# Side-chain choices for a minibinder against NuoE

The target is NuoE, a subunit of bacterial NADH-quinone oxidoreductase. Its binding site is built from helices and loops that present a mix of aromatic, aliphatic, polar and charged side chains.

Target sequence: MSDRNEKFEKLAQVIQDHKEQKGALMPVLQEAQNIFGCVSEDVQKVIAEGLGVTLSEVYGVATFYSQFSLQPKGKYVCGVCLGTACYVKGSQAVLDKLCEELEINAGDTTKDGKFTVQATRCLGACGLAPVMMINDDVFGRLTPAEIPGILEKYKAM

Starting binder, a helical protein of 63 residues: SLSEEEWELMEEFYRRFMSFVRLIEGRDIEELKKKEWFREAYEENMEMERRLFKLYLEIKRNQ

Structure prediction before any mutation:
């Protein structure tokens, strides 16, 4: 309890230090991620109020860049690239199938703590689109149909 | 640590990418590829993504 209060005091100071600069949302989100380990809904609300931006904008940015997480990361972090090339090649369908199979939304971790699903950008692997990473394992030229088979390998571990 | 300008670039790309998605969502990609505005927006986003990939590597290196 007091530990979480100290974290919110630190966040309040971070917000104060950045509130007058342009582009404050990104660095405040990064510091919140460092302080709390994730950018949970209550943290998002404090940032939104402190910087004078909407909760929707905070959520949108926090789910856009994979360096932020909404919950503590699970054992296996599944990142589906939604960069411009990947998006045009239909990677949203891969992400949707992954979310369907794991029964969570992007940004969430499964209740058993095994899987986190993220949308990612800036993978630098445009030629592999659609691409997904699970931790350090790379899966390219994906179709939604391949997702259940890939996941079974990790569920058995 | 990134400069104010570098952090602002990441926020700006977020906004530009979301605008791009709104313009193409639900539309036939093969038809969009025939349009000059789509090709221009696509290439602009790709260039910005290359810049952001460099920034992403800096962020990871400093963690």

All structures and effects on binding here are computed predictions, not measurements. Each variant is compared with the baseline, the best design so far.

## The central stretch of binder helix 1

Problem: Does Phe13 to Trp leave the design binding better or worse?

Solution: Worse, by prediction, so the baseline stays. Phenylalanine rests on target Phe64, and tryptophan reaches target Tyr65 as well. The added contact does not explain the decline.

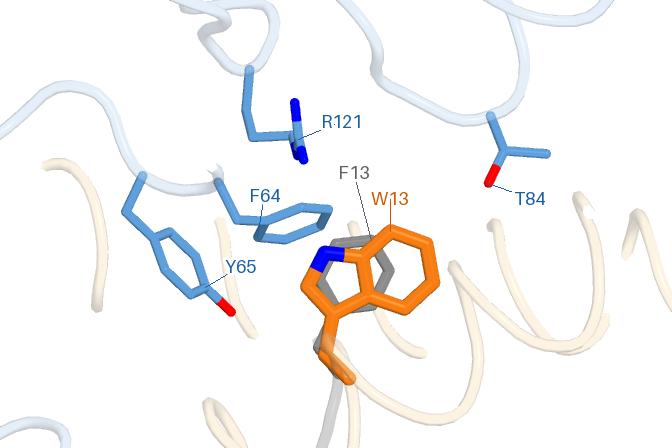
Phe13 to Trp near target Phe64 and Tyr65, with the old side chain gray, the new one orange and target residues blue. Only one of the repeated predictions is pictured each time, with dashes for its possible hydrogen bonds; the text counts only contacts that most of the models share.

Problem: Would Glu11 to Arg hurt the binder's grip?

Solution: Yes, predicted binding is far weaker. Glutamate sits near the like-charged target Glu57, so a positive charge looks attractive, yet the variant cannot be placed reliably. Arginine may be too long or too polar for this spot.

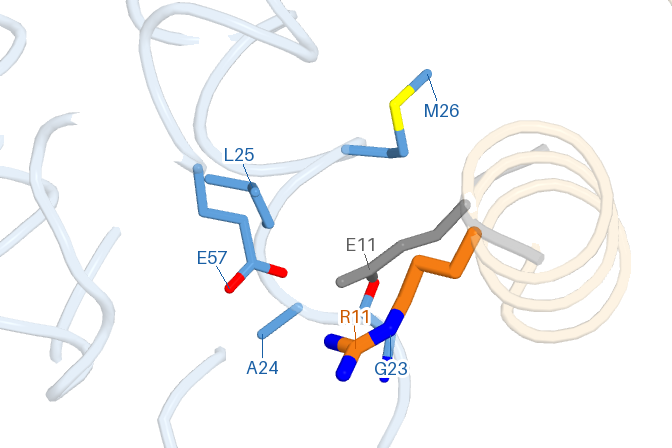
Glu11 to Arg, overlaid on the baseline pose, near target Leu25 and Glu57.

Problem: Does the Tyr14 to Leu variant retain less affinity?

Solution: Yes, it is predicted to retain far less. Tyrosine covers target Gly60, Val61 and Phe64, while leucine yields no dependable complex. A broad ring probably suits the shallow surface that glycine leaves on a helix.

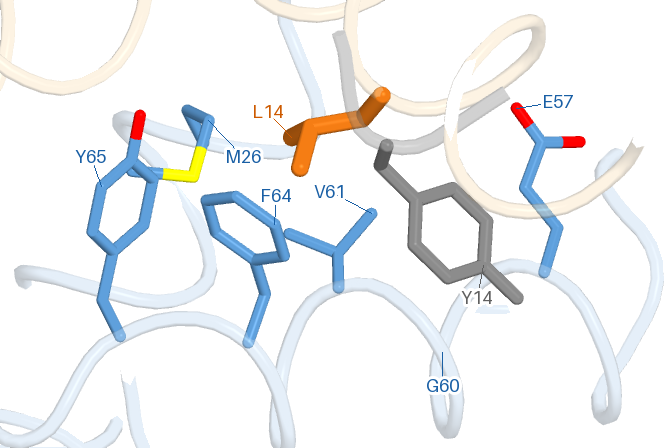
Tyr14 to Leu beside target Gly60, Val61 and Phe64.

Problem: Is Phe17 to Leu good or bad for binding?

Solution: Very bad, as modelled. Phenylalanine meets target Phe64 and Tyr87, whereas with leucine the binder's placement becomes uncertain. The smaller side chain may fail to span these aromatic neighbours.

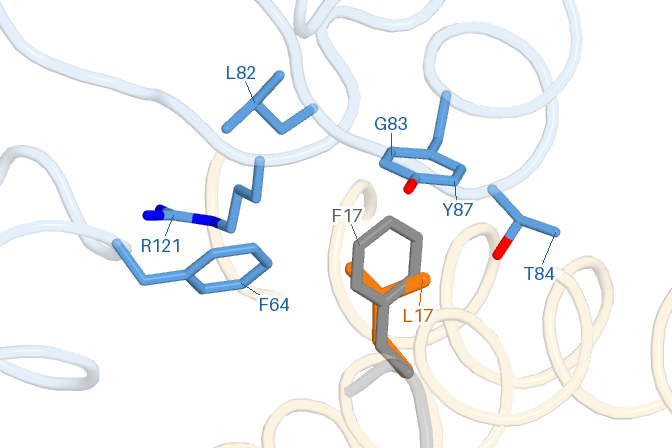
Phe17 to Leu beside target Phe64 and Tyr87.

## Around target Tyr65 and Leu25

Problem: Would Tyr56 to Glu compromise the binder's hold?

Solution: Unlikely; the hold is predicted to tighten, and this variant becomes the baseline. On helix 3, tyrosine only grazes target Ser66 and Cys122, while glutamate settles against target Tyr65. The slimmer, more flexible side chain may fit this loop better.

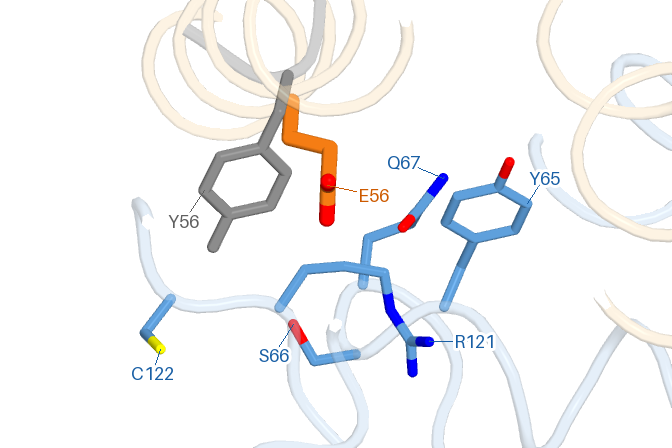
Tyr56 to Glu near target Tyr65, Ser66 and Arg121.

Problem: Is binding weaker or stronger with Glu11 to Leu?

Solution: Stronger, by prediction, and the edit is kept. Leucine preserves the contact with target Gly23, adds target Leu25 and removes the like charge near target Glu57, although binder Phe38 loses touch with target Val88. Since leucine also outdoes arginine, the position seems to prefer a nonpolar side chain to either charge.

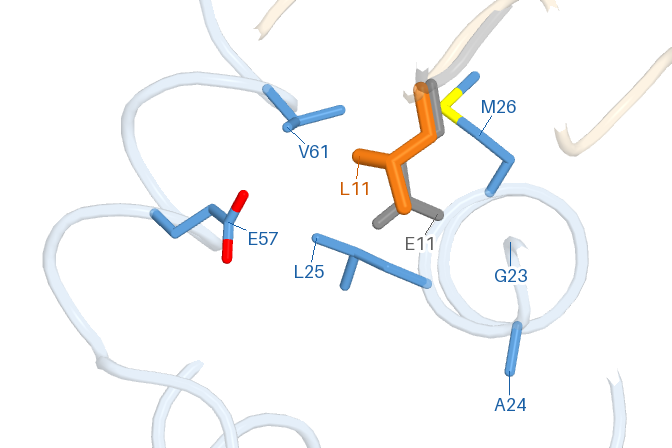
Glu11 to Leu near target Gly23, Leu25 and Glu57.

Problem: With Leu52 to Val, does the design bind the target better or worse than the baseline?

Solution: Better, as computed, so the edit joins the baseline. Leucine on helix 3 only brushes target Tyr65, whereas valine sits against it. Binder Phe17, Phe38 and Glu49 gain contacts with target Gly83, Val88 and Arg121 respectively, while binder Met46 and Glu49 lose packing against target Ala85 and Thr84. The shorter side chain may let the helices reseat.

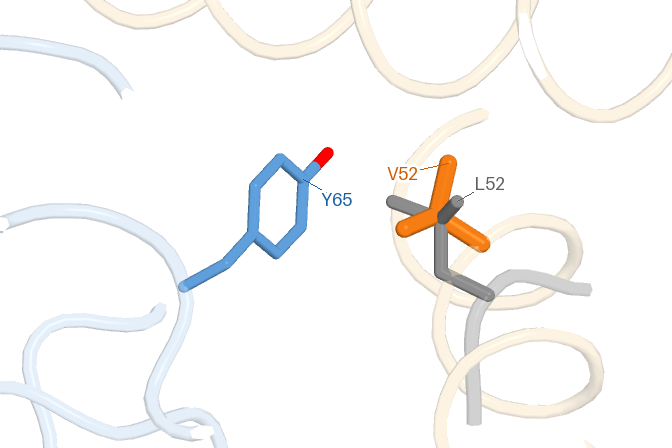
Leu52 to Val beside target Tyr65.

## The target's Gly83 to Val88 stretch

Problem: Would Ile29 to Met hurt the grip?

Solution: No, binding is expected to hold steady, and the baseline stays. Methionine reaches from helix 2 to target Val88, which isoleucine only skims. That extra nonpolar contact apparently adds little.

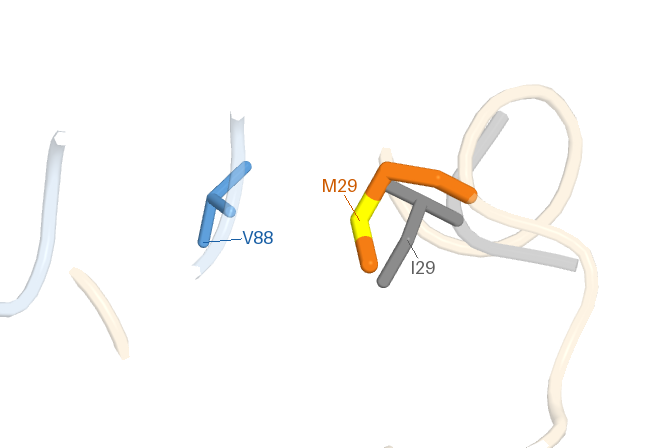
Ile29 to Met beside target Val88.

Problem: Does the Glu49 to Leu variant retain less affinity?

Solution: Yes, predicted affinity falls sharply. From helix 3, glutamate lies against target Gly83 and Arg121 and hydrogen-bonds to both the backbone and side chain of target Thr84. Leucine's side chain cannot form those bonds, which may be why no convincing complex emerges.

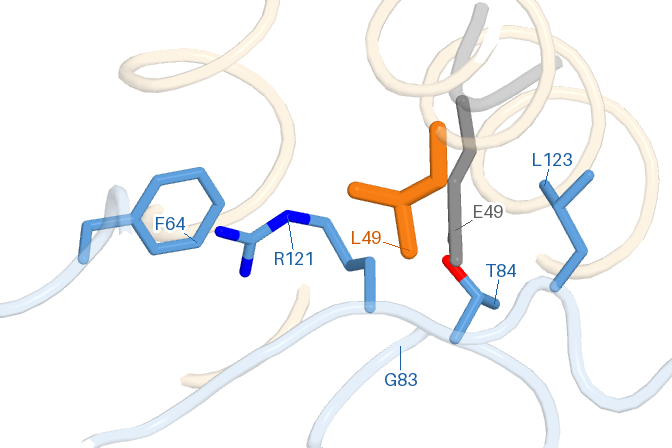
Glu49 to Leu, overlaid on the baseline pose, near target Gly83, Thr84 and Arg121.

## Along binder helix 1

Problem: Is Phe13 to His good or bad for binding?

Solution: Neither, by prediction, so phenylalanine stays. Histidine keeps the contact with target Phe64 but drops target Arg121, and binder Phe17 loses target Gly83 and Thr84. Given the tryptophan result, a single ring may fit here better than a double one.

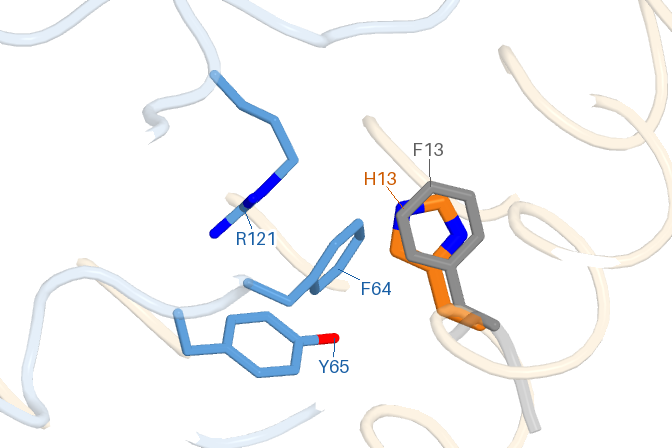
Phe13 to His near target Phe64 and Arg121.

Problem: Would Arg15 to Lys compromise the hold?

Solution: Unlikely; the modelled hold is about the same, and the edit is not kept. Both side chains form a salt bridge with target Glu57, so the charge pairing survives.

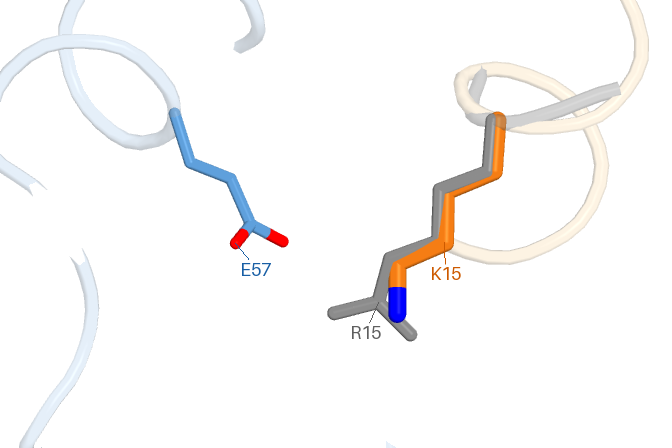
Arg15 to Lys beside target Glu57.

Problem: Is binding weaker or stronger with Arg15 to Tyr?

Solution: Neither, as computed, and arginine remains. A hydrogen bond to target Glu57 replaces the salt bridge, and binder Asn45 gains one to target Thr84. A positive charge therefore seems optional here.

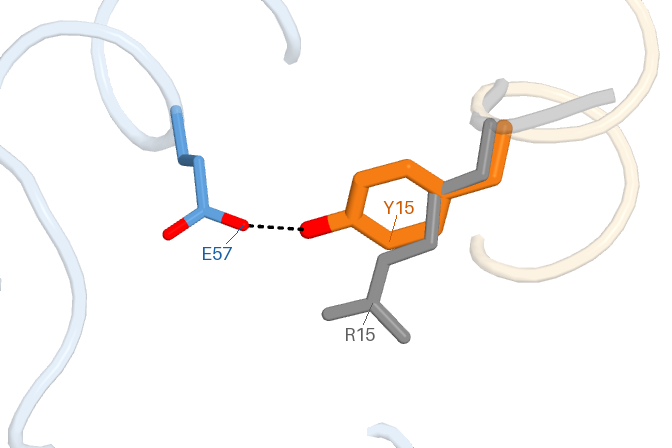
Arg15 to Tyr beside target Glu57.

Problem: Does Glu4 to Arg leave the design binding the target better or worse?

Solution: Neither; predicted binding is about equal, so the baseline stands. Arginine still touches target Gln21 but lacks glutamate's hydrogen bond to the backbone of target Lys22, while binder Phe53 picks up target Arg121. This end of the helix appears to accept either charge.

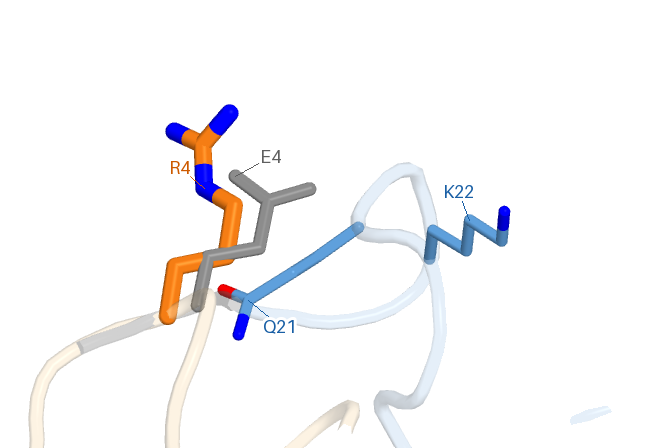
Glu4 to Arg near target Gln21 and Lys22.

## Binder helix 3 and the periphery

Problem: Would Tyr42 to Leu hurt the grip?

Solution: No, the modelled grip holds steady, and the edit is set aside. Tyrosine covers target Thr84, Ala85 and Val88, while leucine only grazes the first and last. Binder Glu49 and Phe53 gain packing against target Thr84 and Arg121, perhaps compensating, though binder Phe17 loses target Gly83.

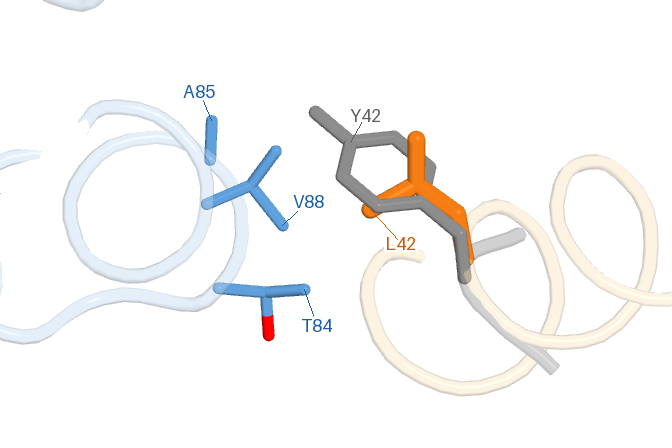
Tyr42 to Leu near target Thr84, Ala85 and Val88.

Problem: Does the Leu9 to Met variant retain less affinity?

Solution: No, predicted affinity is about the same, and leucine stays. Neither side chain at this helix 1 position makes lasting contact with the target.

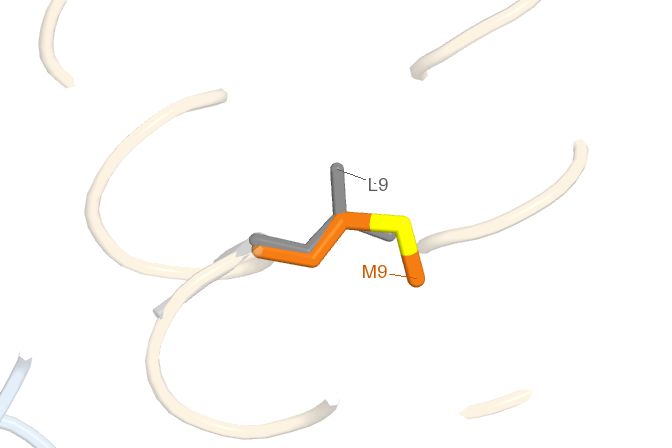
Leu9 to Met, with no target residue close enough to draw.

Problem: Is Phe53 to Asp good or bad for binding?

Solution: Neither, by prediction, so the baseline is unchanged. Packing against target Leu123 gives way to a salt bridge with target Arg121. Binder Glu49 also pairs with that arginine, and binder Met46 regains target Ala85. These gains plausibly offset the lost ring.

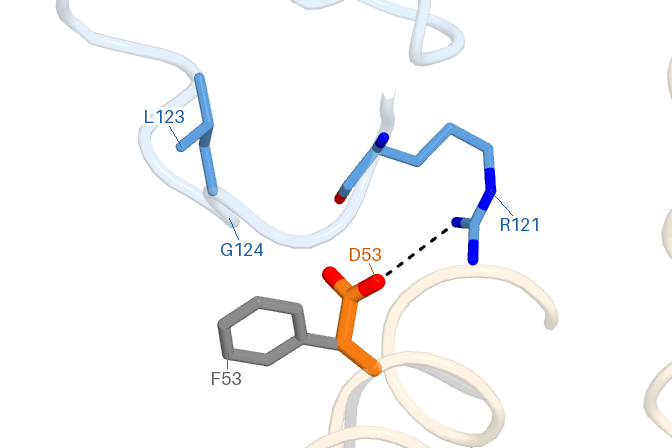
Phe53 to Asp near target Arg121 and Leu123.

Problem: Would Glu49 to Gln compromise the hold?

Solution: Unlikely; the hold is expected to stay level, and glutamate remains. Glutamine keeps the hydrogen bonds to target Thr84 and the contact with target Gly83, trading target Arg121 for Leu123. Set beside the leucine result, this suggests that hydrogen bonding matters more than charge.

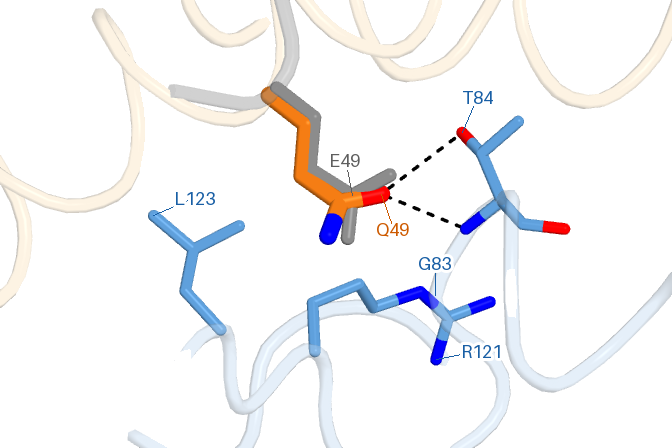
Glu49 to Gln near target Gly83, Thr84 and Leu123.

Problem: Is binding weaker or stronger with Val52 to Gln?

Solution: Far weaker, by prediction, so valine stays. Valine nestles against target Tyr65, while glutamine leaves the binder without a reliable placement. Since leucine also trails valine, the space probably favors something short and nonpolar.

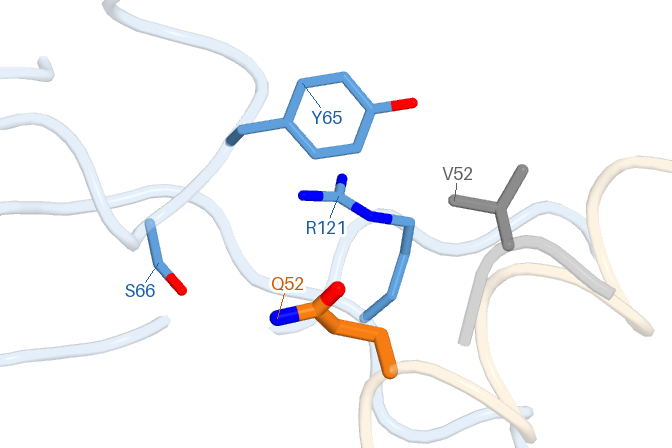
Val52 to Gln, overlaid on the baseline pose, near target Tyr65, Ser66 and Arg121.

Problem: Does the Arg50 to His variant bind the target better or worse than the baseline?

Solution: Neither; computed binding is about equal, and the edit is not adopted. Histidine leans on target Leu123, which arginine scarcely reaches, but the closer contact brings no clear benefit.

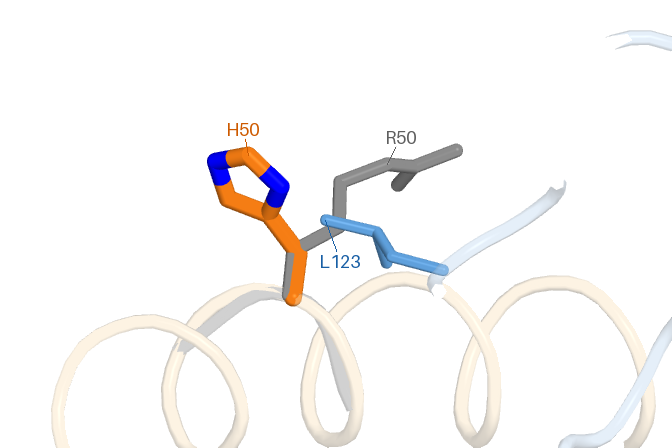
Arg50 to His beside target Leu123.

## The whole interface

The best design carries Tyr56 to Glu, Glu11 to Leu and Leu52 to Val, and is predicted to bind far better than the start.

Final sequence: SLSEEEWELMLEFYRRFMSFVRLIEGRDIEELKKKEWFREAYEENMEMERRVFKLELEIKRNQ

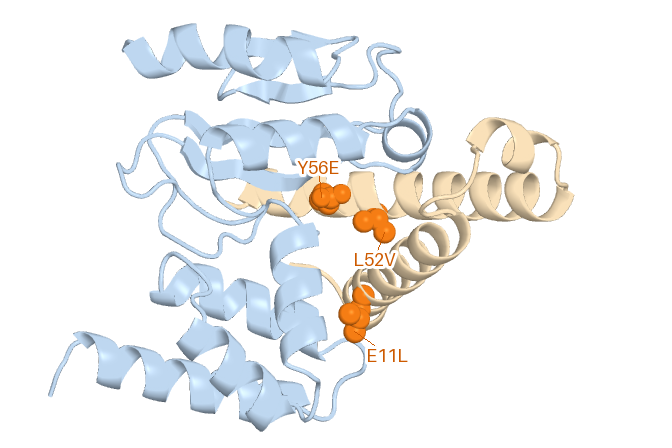
The final complex, with the target pale blue, the binder pale orange and side chains that differ from the start as orange spheres.

On binder helix 1, the predictions favor aromatic rings at Tyr14 and Phe17, against target Phe64 and its surroundings. They also favor nonpolar leucine at position 11, beside target Gly23 and Leu25.

On binder helix 3, they favor glutamate or glutamine at 49 to hydrogen-bond with target Thr84, and compact valine at 52 against target Tyr65. Glutamate is preferred to tyrosine at 56, where in the final complex it touches target Tyr65 and forms a salt bridge with target Arg121.

Binder positions 4, 9, 15, 29, 42, 50 and 53 tolerate the single edits tried. The predictions argue against tryptophan at 13, and strongly against arginine at 11, glutamine at 52, and leucine at 14, 17 or 49.